Nanobody design against AcpK

The target is the bacterial polyketide biosynthesis acyl-carrier-protein AcpK.

Target sequence: MTVDDIRSLIEQAVRQVVPGIGERRIDASDSLEALGADSMDRADIVMDVLAGMQLRVPLVETFGPRDIGELATRLHALSGQSAQRRG

Starting nanobody, numbered sequentially along the chain: EVQLVESGGGLVQPGGSLRLSCAASGSIINVVVQVWYRQAPGKGRELVADIFVNGETEYADSVKGRFTISRDNAKNTLYLQMNSLRPEDTAVYYCAFKLQSPVTGRLTTYWGQGTLVTVSS

Co-folded model of the target and the binder:
């Protein structure tokens, strides 16, 4: 699963969790907060993305990224760590 | 089962201070984020402040510099210190905790009943 695939999962989750988003364009430089997601929404968004990645990590390990691009990169890195621990 | 009980609301004059408490009963594990929301009559609920498990905090612009969120993990209690209160801060204040199940990984949100804050001359 690529960073671009993960970014698509993030966009899909944003549209499901933030109902006022409509057809608004979502860019990698957008923060979830700027798109209208409060902290509770952001936890739900990330959880949905992790489920789509079939990745099971403590949610606290996903904290820190300031925009969607950084979040996608972080989640990609976490998926690589999970695969390496299995192997 | 987790139950949240808010306290500390009341009537206060503009410029005054209040401290809200949100005491949790039951087993609190894997907290993700703890939040204070408020809702004025006839308006939507808005986020006031939050604190994440890693200690990072966020505030609504309307309360920055006046309100402080904190917690006491030993007492399982979340606090909101409200200073320099204004009439527009009048609302029912709710606390909420979001926890992650260690078994399923699913998130559950628990809400308090709310405590009324009235700021009026």

All structures and binding outcomes here are computed predictions, not measurements.

Mutant 1. A96Y comes out far behind the starting design in the prediction. The binder's Ala96, in CDR3, only grazes target Met40, and with tyrosine there is no reliable model of the complex. The large ring probably does not fit. The starting design remains the template.

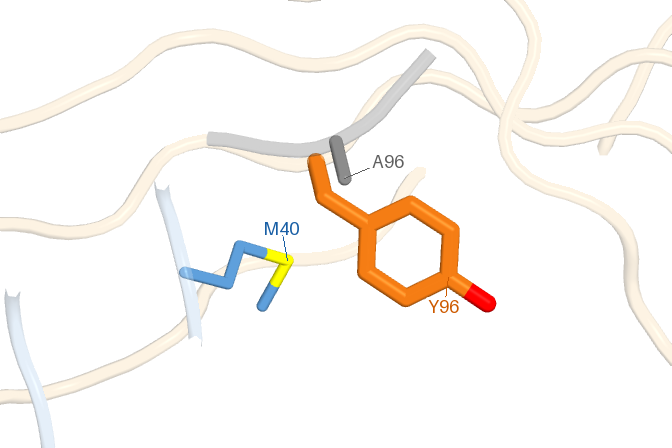
A96Y beside target Met40, with the old side chain in gray, the new one in orange and target residues in blue. In every panel, a dashed line is a polar contact in that particular model; some don't hold up in repeat predictions, and the text doesn't count them.

Mutant 2. G105L is far superior by the score and becomes the template. The CDR3 glycine only brushes target Met47 and Arg56, whereas leucine lies against the target's loop residues Arg56 and Val57. Binder Gln100 also gains contact with target Pro58 and Leu59. A nonpolar side chain here seems to seat CDR3 along this stretch.

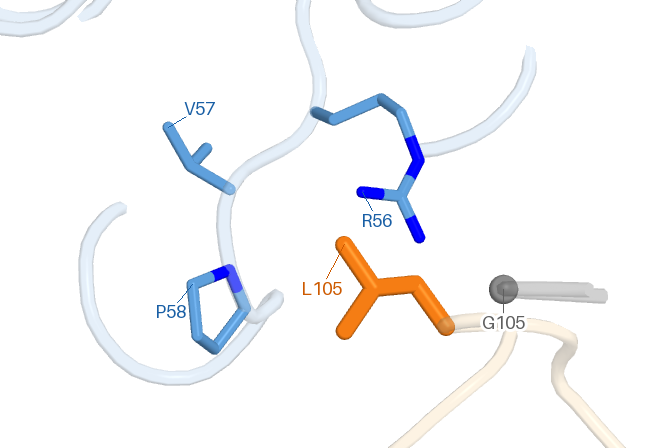
G105L with target Arg56, Val57 and Pro58.

Mutant 3. Q100N falls far behind in the prediction. In CDR3, Gln100 rests on target Pro58 and Leu59 and hydrogen-bonds to the Leu59 backbone. Asparagine, one carbon shorter, only skims target Met47. Binder Asn54 picks up target Phe63, but binder Val103, Leu105 and Leu107 lose contacts with target Arg56, Val57 and Leu59, respectively. Glutamine's reach appears to support the surrounding loop.

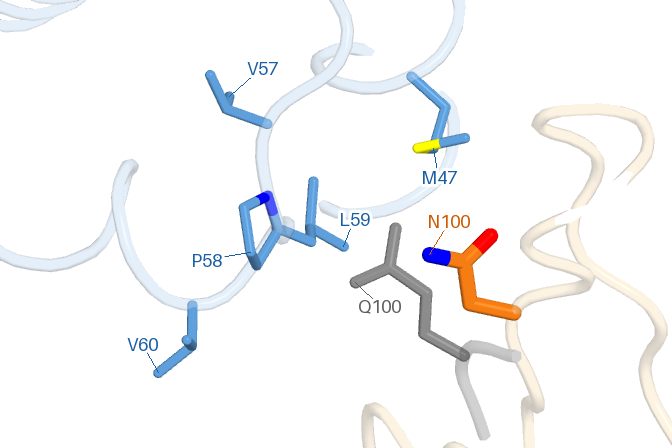
Q100N with target Met47, Pro58 and Leu59.

Mutant 4. By the score, K98I is far inferior to the template. Lys98, in CDR3, lays its chain against Met40 and Ala43 of a target helix and forms a salt bridge with Asp44. Isoleucine lacks both the reach and the charge, and the model finds no dependable binding position.

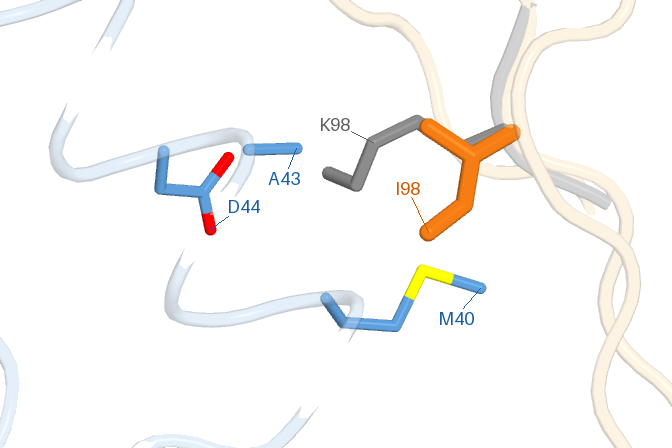
K98I laid onto the template's pose, with target Met40, Ala43 and Asp44.

Mutant 5. K98R also comes out far behind in the prediction. Arginine keeps the salt bridge to target Asp44 and the contact with Met40, adding a hydrogen bond to the Met40 backbone. However, neither it nor binder Leu107 rests on target Ala43 any longer, and binder Val32 loses target Leu59. Positive charge alone is evidently insufficient, and the broader head group may disturb the fit.

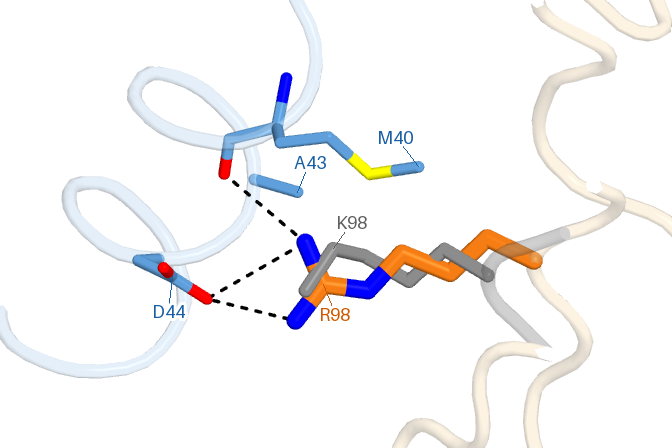
K98R with target Met40, Ala43 and Asp44.

Mutant 6. L107F is far inferior by the score. Leucine and phenylalanine at this CDR3 position both touch the target's helical residues Ala43, Met47 and Leu59, so the contacts do not explain the drop. The rigid ring may be too bulky.

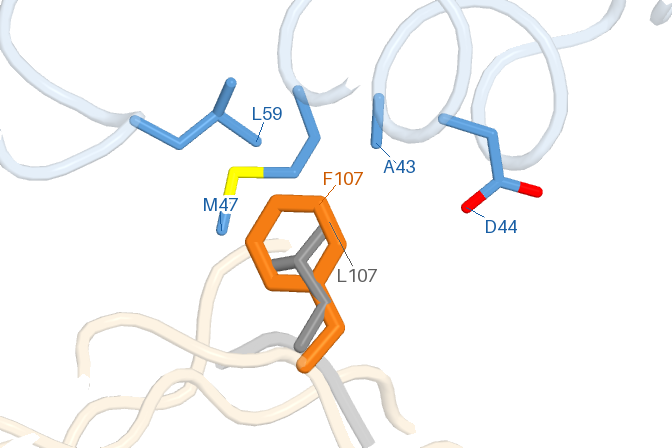
L107F with target Ala43, Met47 and Leu59.

Mutant 7. With L105E, the design comes out behind in the prediction. Glutamate forms a salt bridge with target Arg56 but gives up leucine's contact with Val57. Binder Gln100 loses target Pro58, and binder Val103 loses its backbone hydrogen bond to Arg56. The charge pair apparently cannot make up for nonpolar coverage of this loop.

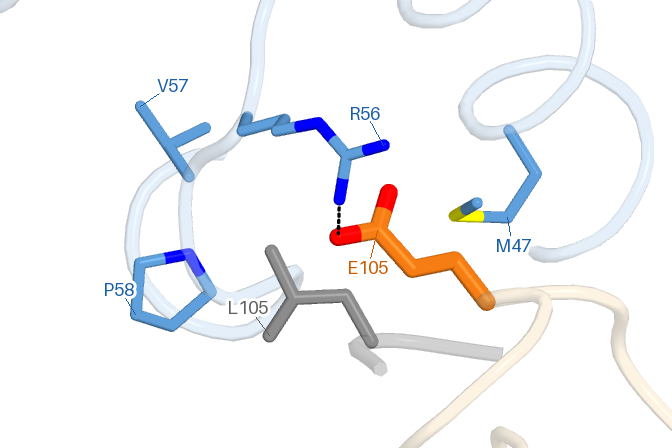
L105E with target Arg56, Val57 and Pro58.

Mutant 8. The replacement Q100T is far inferior by the score. Threonine holds no stable contact with the target, forfeiting glutamine's hold on Pro58 and Leu59. Binder Asn54 again gains target Phe63, while binder Lys98, Val103 and Leu105 lose contacts with target Ala43, Arg56 and Val57, respectively. Like asparagine, threonine seems too short.

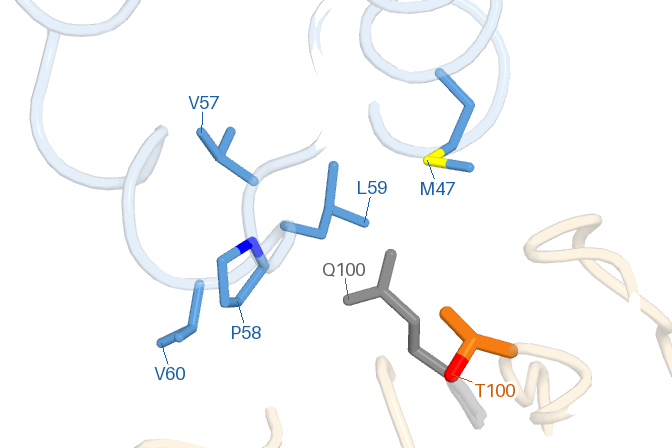
Q100T with target Val57, Pro58 and Leu59.

Mutant 9. L107M comes out behind the template in the prediction. Methionine keeps target Ala43 and Met47 but no longer touches Leu59. The lost contact need not be the cause, as the longer, more flexible chain may simply fit less well.

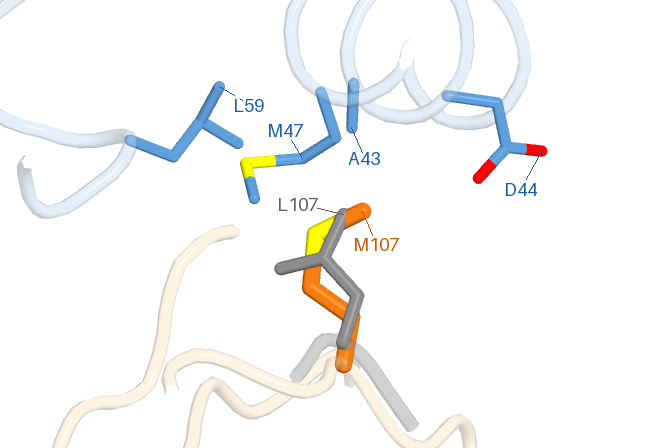
L107M with target Ala43, Met47 and Leu59.

Mutant 10. The prediction puts K98Y far behind. No trustworthy complex emerges to show what becomes of lysine's contacts with target Met40, Ala43 and Asp44. A bulky, neutral ring is probably a poor substitute for a slender chain with a charged tip.

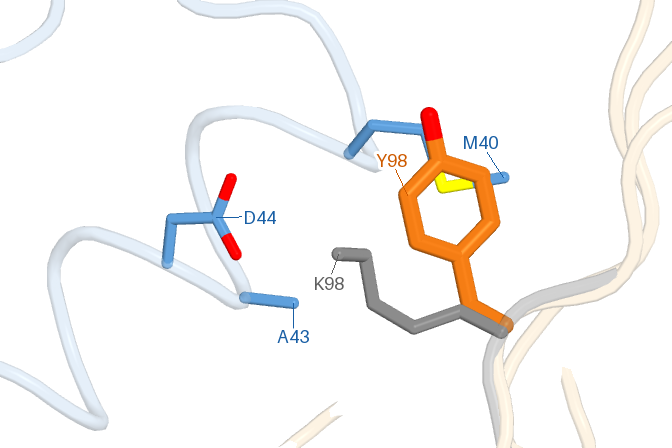
K98Y laid onto the template's pose, with target Met40, Ala43 and Asp44.

Mutant 11. L107V is about level with the template by the score, and leucine stays. Valine touches only target Met47, giving up Ala43 and Leu59 at no clear cost. Together with phenylalanine and methionine, this suggests that a compact shape matters more here than touching all three residues.

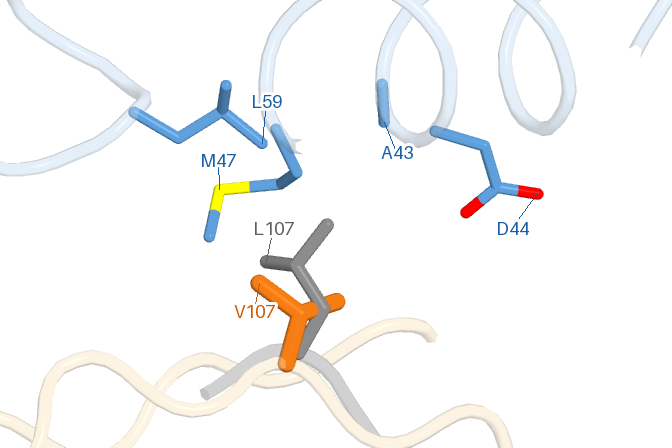
L107V with target Ala43, Met47 and Leu59.

Mutant 12. L105V is inferior by the score. Valine touches target Met47 and Arg56 but misses Val57, which leucine reaches, and binder Gln100 no longer rests against target Leu59. This position seems to need length as well as nonpolar character.

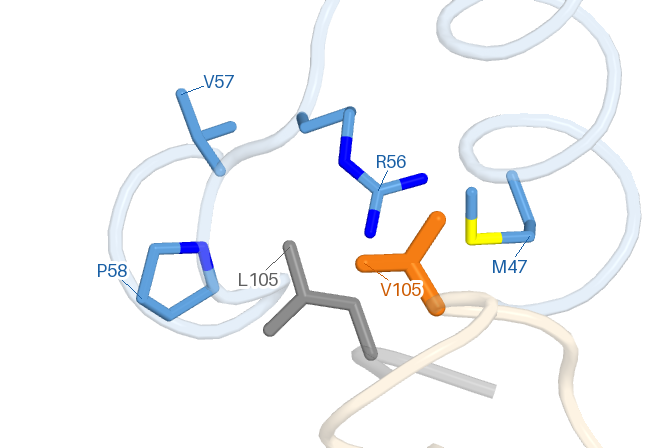
L105V with target Met47, Arg56 and Val57.

Mutant 13. V53T comes out roughly even in the prediction and is not carried forward. In CDR2, valine and the similarly shaped threonine both make only glancing contact with target Val60 and Phe63. That may be why the added hydroxyl matters little.

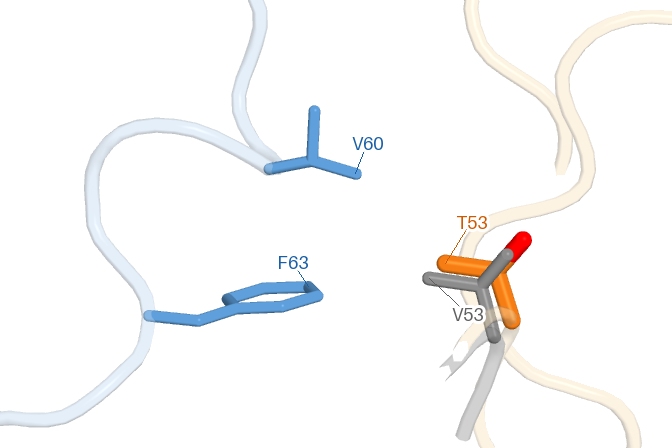
V53T with target Val60 and Phe63.

Mutant 14. L105F comes out ahead in the prediction and becomes the template. Phenylalanine keeps leucine's contacts with target Arg56 and Val57 and extends to Pro58. Binder Gln100 also gains a hydrogen bond to the target's Val57 backbone. The broad ring likely covers this loop more fully, and aromatic faces often sit well against proline and arginine.

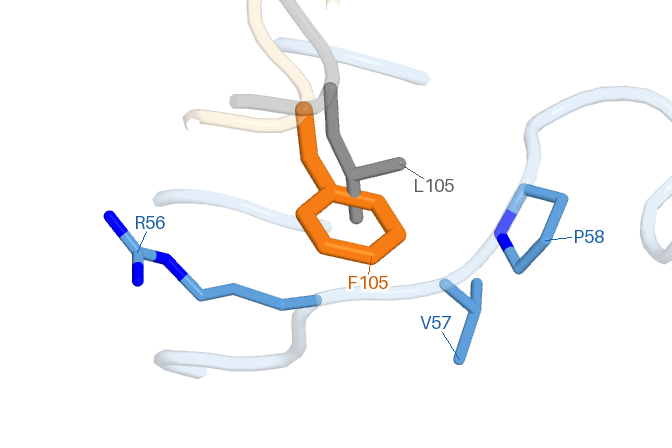
L105F with target Arg56, Val57 and Pro58.

Mutant 15. By the score, V32W is far inferior to the new template. Val32, in CDR1, touches target Leu59, and tryptophan adds Ala43 and Phe63. Yet neighbouring binder Val33 loses target Met40, suggesting that the large ring makes its contacts by displacing an existing fit.

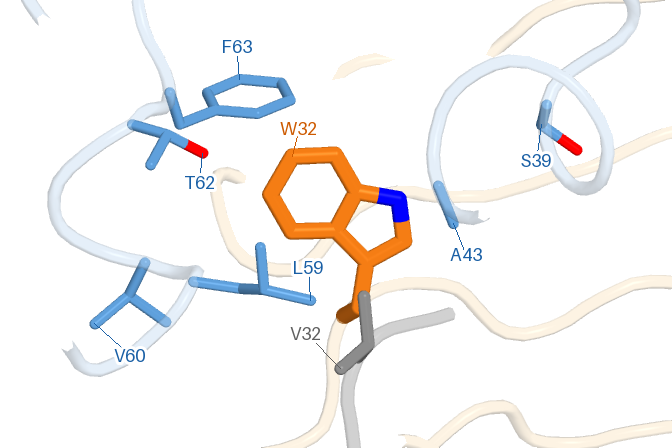
V32W with target Ala43, Leu59 and Phe63.

Mutant 16. K98H lands far behind in the prediction, with no credible bound arrangement. Histidine is shorter than lysine and mostly uncharged at neutral pH. It is unlikely to run along target Met40 and Ala43 and still pair with Asp44.

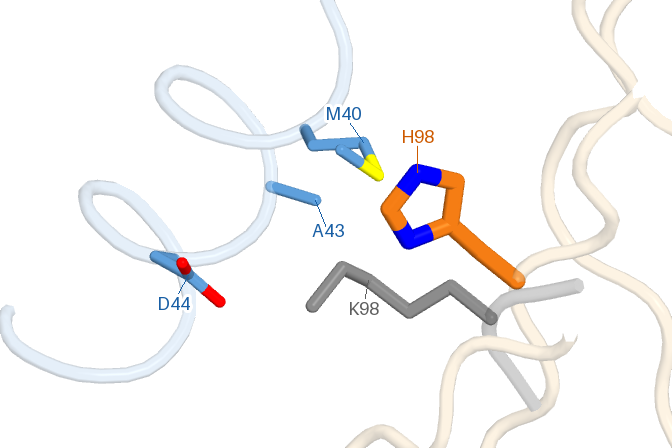
K98H laid onto the template's pose, with target Met40, Ala43 and Asp44.

Mutant 17. F105P is inferior by the score, so phenylalanine stays. Proline touches target Ala51 in place of Arg56, Val57 and Pro58. Binder Gln100 gains target Met47, while binder Val33 loses target Met40. The small, backbone-constraining ring probably shifts CDR3 as well as leaving the target loop uncovered.

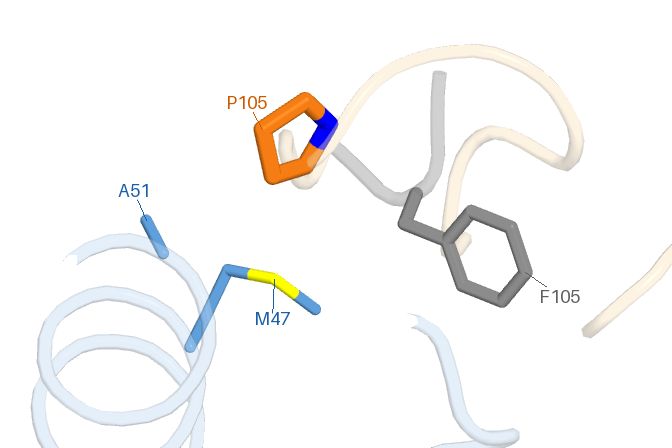
F105P with target Met47 and Ala51, the template laid onto the mutant's pose.

The best design overall is mutant 14, which differs from the start only by G105F, reached through leucine. It comes out far ahead of the start in the prediction, and its interface is modelled with confidence.

Final sequence: EVQLVESGGGLVQPGGSLRLSCAASGSIINVVVQVWYRQAPGKGRELVADIFVNGETEYADSVKGRFTISRDNAKNTLYLQMNSLRPEDTAVYYCAFKLQSPVTFRLTTYWGQGTLVTVSS

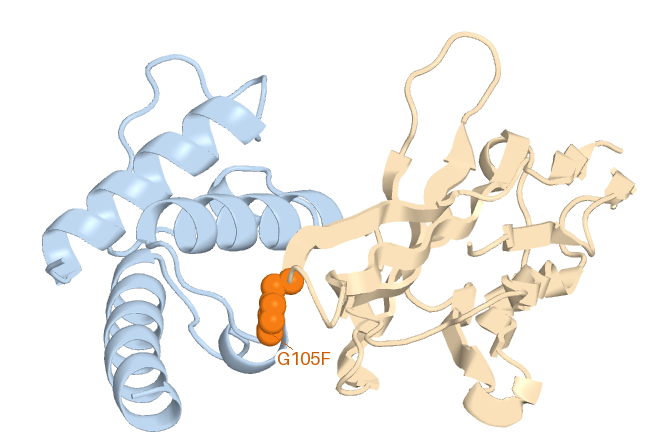
The final complex, with the target in pale blue, the binder in pale orange and the changed side chain, Phe105, as orange spheres.

Against AcpK, the predictions favor three CDR3 side chains above all. Binder position 105 does best with a large nonpolar residue, phenylalanine ahead of leucine, over the target loop from Arg56 to Pro58. Position 100 favors glutamine, long enough to hydrogen-bond to the backbone of target Val57 and Leu59. Position 98 favors lysine, which lies along target Met40 and Ala43 and pairs with Asp44. Beside these, compact aliphatic residues are preferred: leucine or valine at binder 107, near target Met47, and valine at binder 32, against target Leu59. Binder 53 accepts valine or threonine.

The rest of the modelled interface is untested by replacement. Binder Val33, Val35 and Tyr37 surround target Met40, while binder Tyr37 and Leu47 meet target Asp38. Binder Asp50 hydrogen-bonds to target Ser39, and binder Phe52 covers target Ser39 and Phe63. Binder Glu58 pairs with target Arg42, although it also lies near the like-charged target Glu33.

The predictions disfavor the aromatic rings tried at binder positions 32, 96 and 107, methionine at 107, shorter side chains at 100, and every substitute tried for Lys98, even arginine. At 105 they disfavor small residues, proline, and trading nonpolar contact for a salt bridge with target Arg56.